# Nanobody edits at the interface with ThiS

The target was the sulfur carrier protein ThiS.

Target sequence: MQLTVNGEKKESQAKTIQALLDELGIESKVMAAAVNMNVIKKEQWENYKLEQNDKVEFLQFVGGGA

Starting nanobody (VHH), numbered sequentially: QVQLVESGGGLVQAGGSLRLSCAASGFTSSIVIMGWYRQAPGKQRELVAAITDDGDTSYADFVKGRFTISRGNAKNTVYLQMNSLSVEDTAVYYCATLVQDRRLRRFLQYWGQGTQVTVSS

All structures and binding effects described here were computed, not measured.

## The CDR loops and target Met31, Met37 and Val39

The V32I/R102F design ranked level with the starting nanobody, which remained the reference. Binder Val32 in CDR1 had rested against target Val39, while Arg102 in CDR3 had no stable partner. The edited complex could not be modelled reliably, so its contacts were unknown.

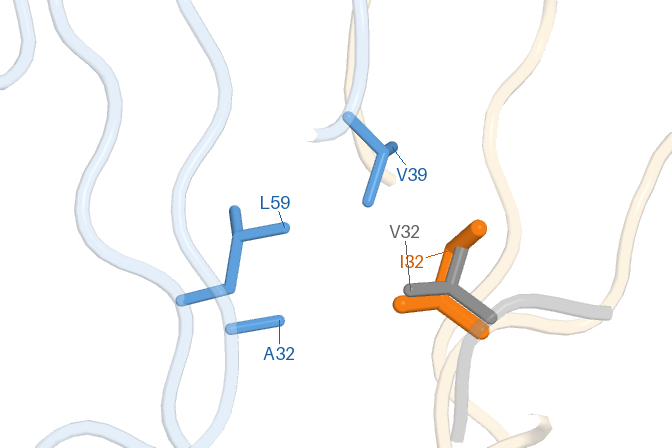
V32I with target Ala32, Val39 and Leu59, showing the old side chain in gray, the new one in orange and target residues in blue. In every panel, a dashed line is a polar contact in that particular model; the description keeps to bonds found in a majority of the models.

For I33T/S58K, the predicted effect was neutral. Binder Ile33 had lain against target Met31 and Phe61, and binder Ser58 in CDR2 had grazed that methionine. No dependable binding geometry emerged to show how the smaller threonine or the charged lysine was accommodated.

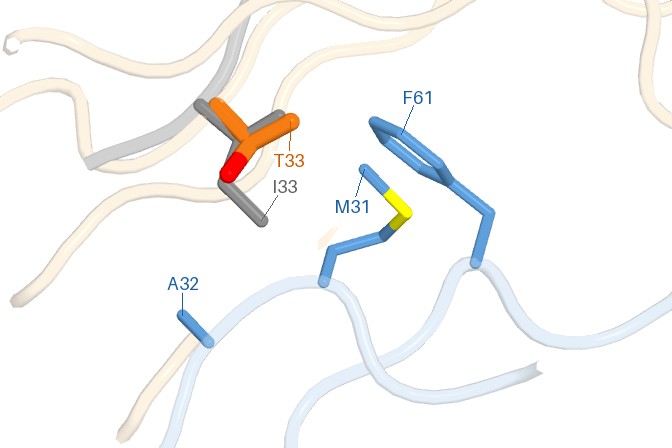
I33T with target Met31, Ala32 and Phe61.

R102L was predicted to be harmless, though no improvement. Neither arginine nor leucine held a lasting contact, suggesting that this position contributed little. Binder Thr52 and Ser58 settled against target Met31 without evident benefit.

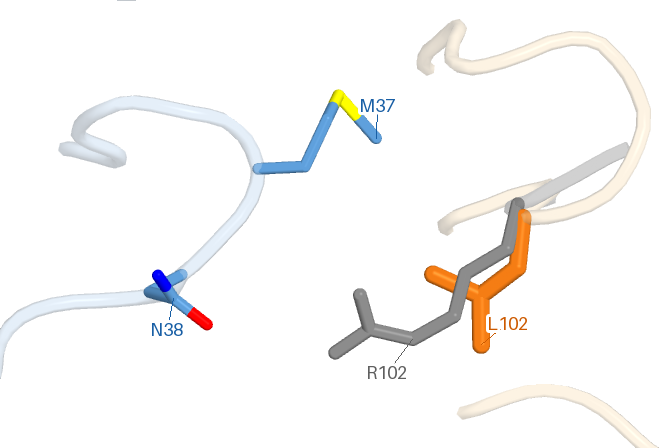
R102L with target Met37 and Asn38.

V32I/R102L scored about the same as the reference, which was still the starting sequence. Binder Ile32 only brushed target Ala32 and Val39, loosening the contact that valine had made with the latter, and binder Leu102 just reached target Met37. Such glancing contacts probably buried too little surface to matter.

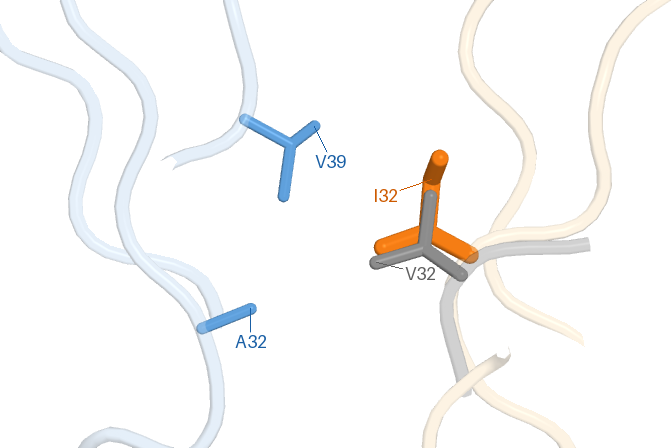
V32I with target Ala32 and Val39.

## CDR1, CDR3 and the surroundings of target Phe61

A96V/L98I ranked higher and became the reference. In CDR3, Val96 kept alanine's contact with target Phe61, while binder Ile98 retained leucine's contacts with target Leu59 and Phe61 and added Gln60. The two β-branched side chains may have fitted the aromatic ring more closely, outweighing a lost hydrogen bond from framework Tyr37 to the backbone of target Phe61.

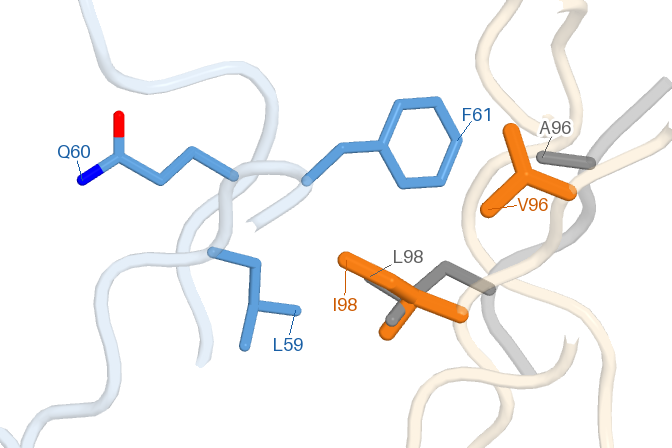
A96V/L98I with target Leu59, Gln60 and Phe61.

G35E was predicted to bind worse and was dropped. Binder Gly35 in CDR1 had lightly touched target Phe61, whereas glutamate skimmed target Gln60. Binder Ile33 and Ile98 both lost the phenylalanine, and Ile98 also lost the glutamine. A charged side chain had probably intruded on space needed by the ring.

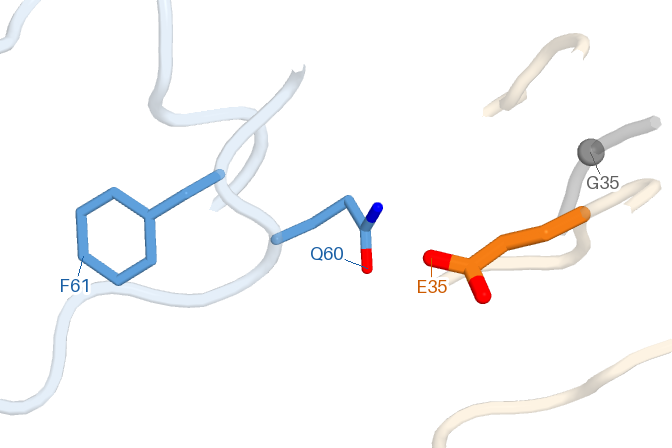
G35E with target Gln60 and Phe61.

The S29F/L104I design scored below the reference. Neither binder position, in CDR1 and CDR3 respectively, engaged the target consistently before or after editing, although binder Arg105 gained a contact with target Met37. The contacts did not explain the decline.

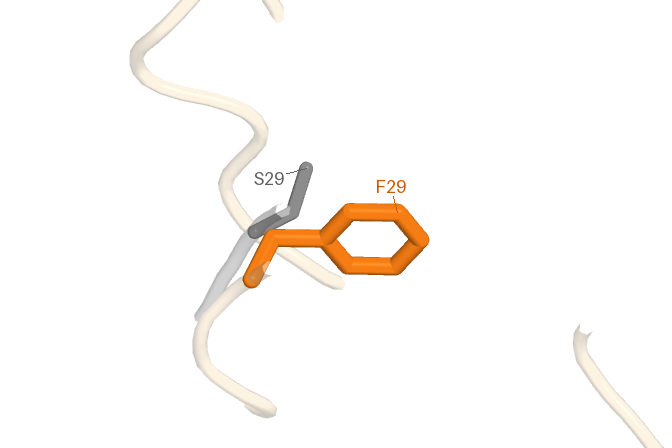
S29F, with no target residue near enough to be drawn.

The reversion V96A had a negative predicted effect, so valine stayed. Both side chains met target Phe61, but valine's two additional carbons presumably filled the space beside the ring better. Because binder Ile98 was unchanged, this design isolated a contribution from Val96.

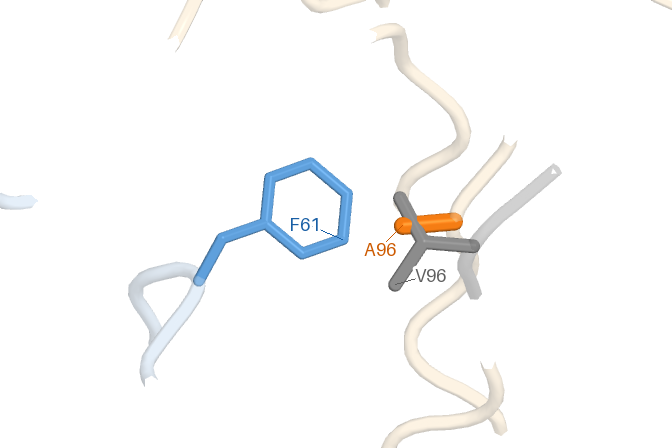
V96A with target Phe61.

G35M ranked far lower than the reference. Glycine had sat at the edge of target Phe61, and with methionine the nanobody could not be placed with confidence. As methionine is uncharged, bulk was a plausible problem shared with the earlier glutamate.

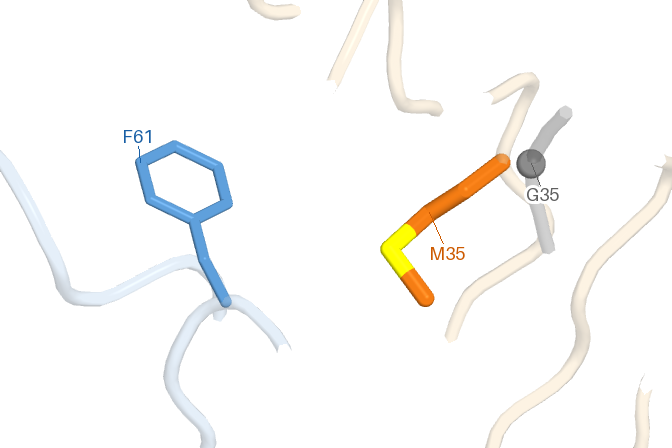
G35M with target Phe61.

Q109E was predicted to be harmful. Binder Gln109 in CDR3 had leaned on target Phe61 and Val62 and hydrogen-bonded to the latter's backbone. Glutamate kept the ring contact and a backbone hydrogen bond but no longer packed against the valine. A carboxylate is costlier to remove from water than an amide, which may have made it a poor match for these nonpolar residues.

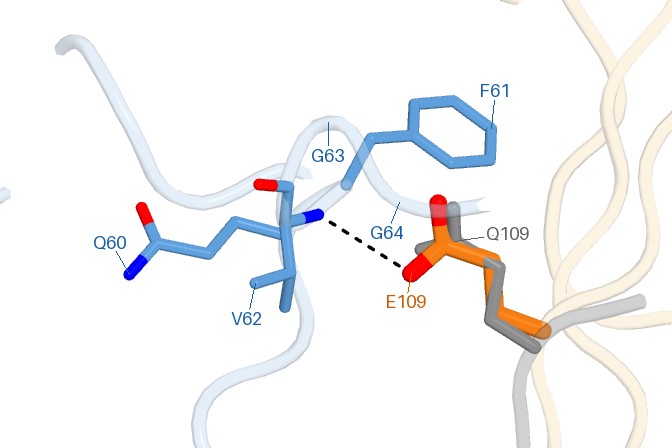
Q109E with target Gln60, Phe61, Val62, Gly63 and Gly64.

## Target Lys42, Val39 and the C-terminal tail

D56Y scored above the reference and was carried forward with A96V/L98I. Binder Asp56 in CDR2 had formed a salt bridge with target Lys42. Tyrosine instead hydrogen-bonded to that lysine and lay against both it and target Met31, which binder Ser58 now also contacted. An aromatic ring can cover lysine's aliphatic stem, and the added packing apparently more than repaid the lost charge pair.

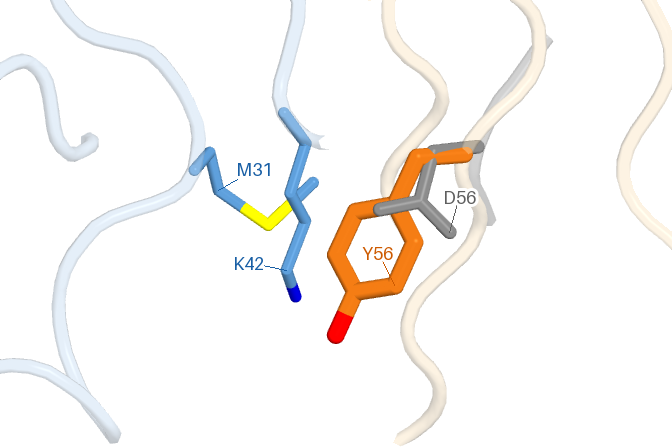
D56Y with target Met31 and Lys42.

With V32M, the predicted effect was strongly negative. Methionine still met target Val39, but binder Ile33 lost target Ala32 and Leu59, and framework Gln44 lost target Gly65. Binder Tyr37 gained a contact with target Gly63 and a hydrogen bond to the backbone of target Phe61. Since isoleucine had been tolerated here, methionine's longer reach may have displaced its neighbours.

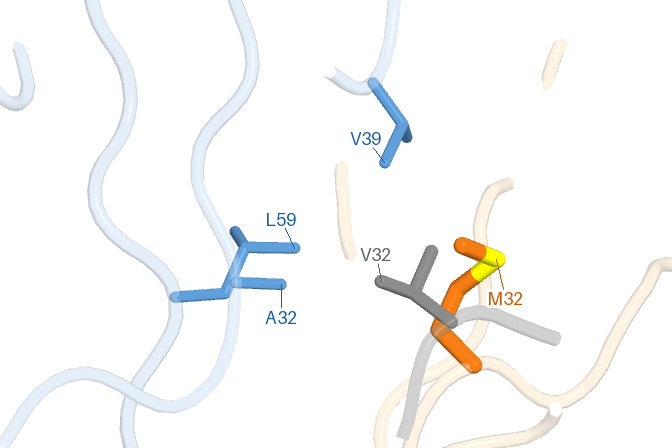
V32M with target Ala32, Val39 and Leu59.

G35D/Q109L was predicted to bind much worse. Binder Asp35 hydrogen-bonded to target Gln60, while binder Leu109 kept none of glutamine's contacts with target Phe61 and Val62. The nanobody shifted: its Ile33 and Tyr37 left target Phe61 for Gln60, its Ile33 also lost target Met31, and its Leu47 met target Val62. This was consistent with crowding at binder position 35, although either edit could have contributed.

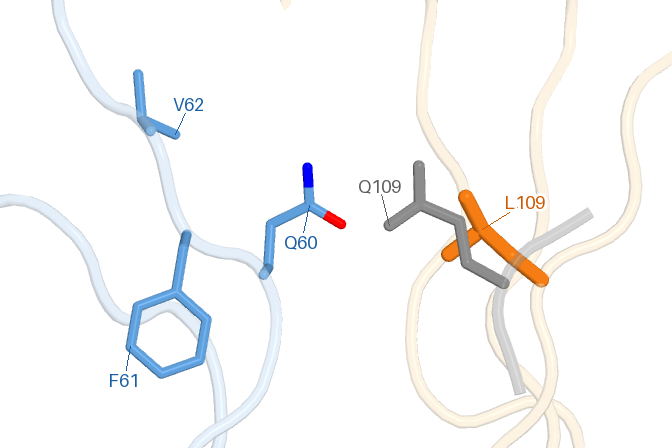
Q109L with target Gln60, Phe61 and Val62.

The I98Q/D101M design scored far below the reference. Binder Gln98 contacted target Leu59 and Phe61, where isoleucine had contacted Gln60 and Phe61, and binder position 101 remained unengaged. Despite some gains elsewhere, framework Gln44 and Arg45 lost their hold on target Gly65, including a hydrogen bond between backbones. A polar amide beside the ring was a plausible cause, but the edits were not separated.

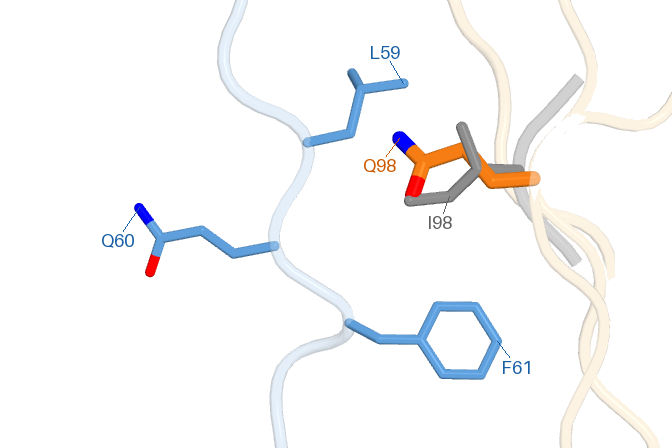
I98Q with target Leu59, Gln60 and Phe61.

D101K ranked alongside the reference and was not adopted. Neither aspartate nor lysine at this CDR3 position made a persistent target contact, which probably explained why reversing the charge mattered so little.

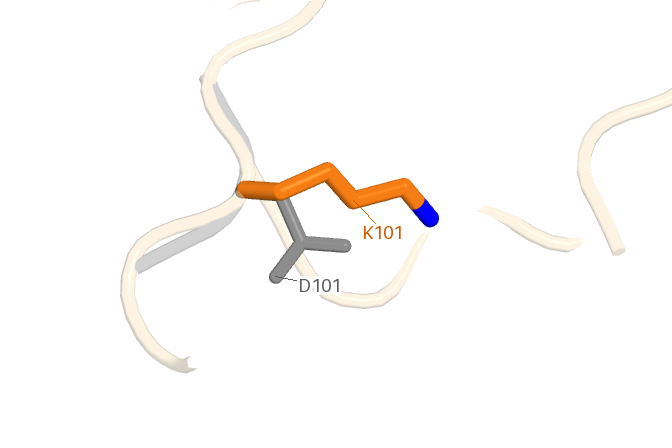
D101K, with no target residue within drawing range.

## CDR2 near target Lys41 and the base of CDR3

D53F was predicted to be helpful and joined the reference. Binder Asp53 had lacked a regular partner, whereas phenylalanine reached target Val39 and Lys41, probably covering the valine and the lysine's hydrocarbon stem. Framework Leu47 also gained target Phe61. The improvement came even though binder Tyr56 and Ser58 lost target Met31, and the tyrosine lost its hydrogen bond to target Lys42.

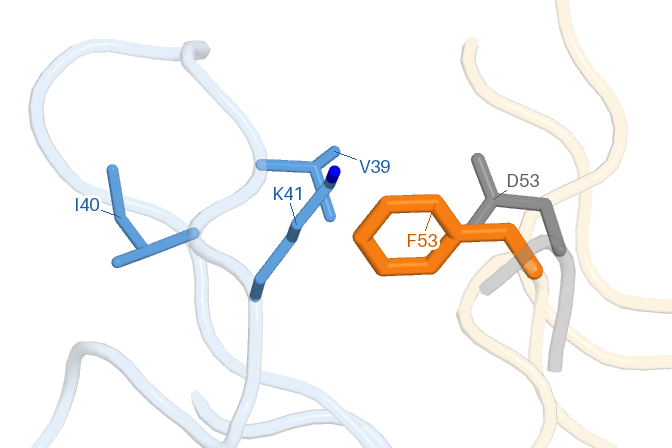
D53F with target Val39, Ile40 and Lys41.

D54Y/I98L ranked much lower. Binder Asp54 had rested on target Lys41 and hydrogen-bonded to the backbone of target Lys42, while binder Ile98 had contacted target Gln60 and Phe61. The new complex was too uncertain to interpret, so disruption at either site could have been responsible.

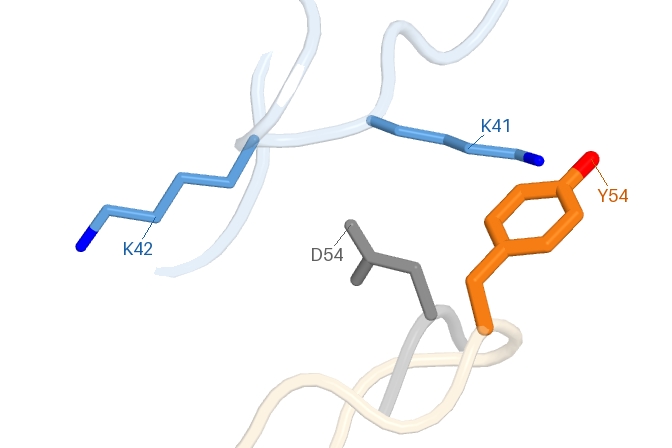
D54Y with target Lys41 and Lys42.

V96A, now made in the presence of binder Phe53 and Tyr56, had a large negative predicted effect. Alanine still touched target Phe61, and binder Tyr37 gained a hydrogen bond to the backbone of target Val62. Neither appeared to make up for valine's fuller fit against the ring.

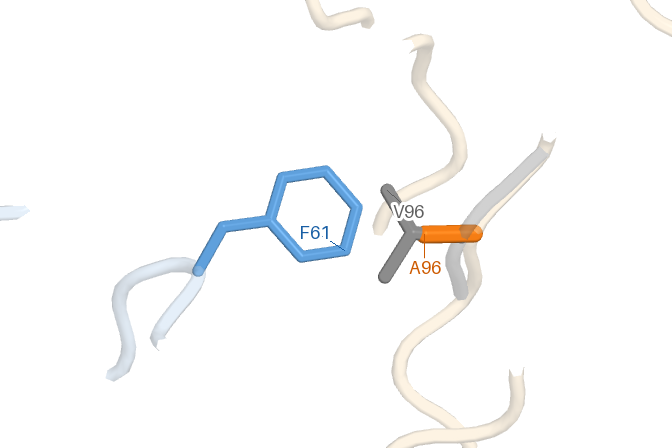
V96A with target Phe61.

## The whole interface

The best design carried D53F/D56Y/A96V/L98I. It ranked far higher than the starting nanobody, and its interface was predicted with confidence.

Final sequence: QVQLVESGGGLVQAGGSLRLSCAASGFTSSIVIMGWYRQAPGKQRELVAAITFDGYTSYADFVKGRFTISRGNAKNTVYLQMNSLSVEDTAVYYCVTIVQDRRLRRFLQYWGQGTQVTVSS

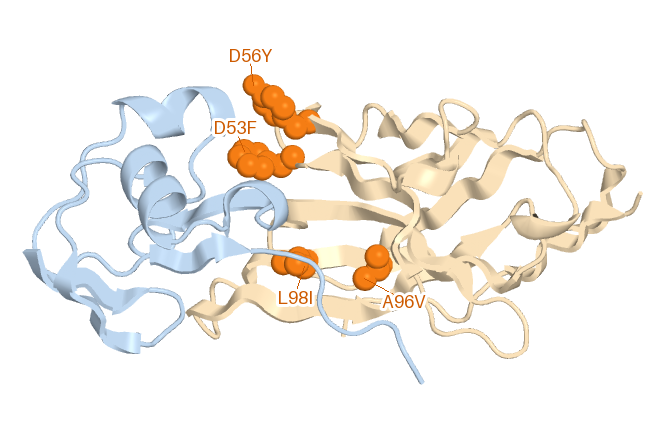
The final complex, with the target in pale blue, the binder in pale orange and the side chains changed by D53F/D56Y/A96V/L98I as orange spheres.

The predictions favored a close, largely nonpolar enclosure for target Phe61, formed by binder Ile33, Tyr37, Leu47, Ala50, Val96, Ile98 and Gln109. Valine was preferred to alanine at position 96 in both backgrounds, and neutral glutamine to glutamate at 109. Isoleucine appeared suitable at 98, although that position was only ever edited together with another.

In CDR2, the predictions favored aromatic side chains over aspartate at positions 53 and 56, lying against target Val39, Lys41 and Lys42, with binder Asp54 retained as a partner for the target backbone. Binder position 32 suited a compact branched residue beside target Val39. Binder Gln100 and Phe107 covered the area around target Met37, but alternatives there were not examined.

The changes to avoid, by these predictions, were a large or charged residue in place of binder Gly35, a long side chain at 32, a smaller one at 96 and negative charge beside target Phe61. Single edits at binder positions 101 and 102 offered nothing, and an extra hydrogen bond did not rescue designs that lost nonpolar packing.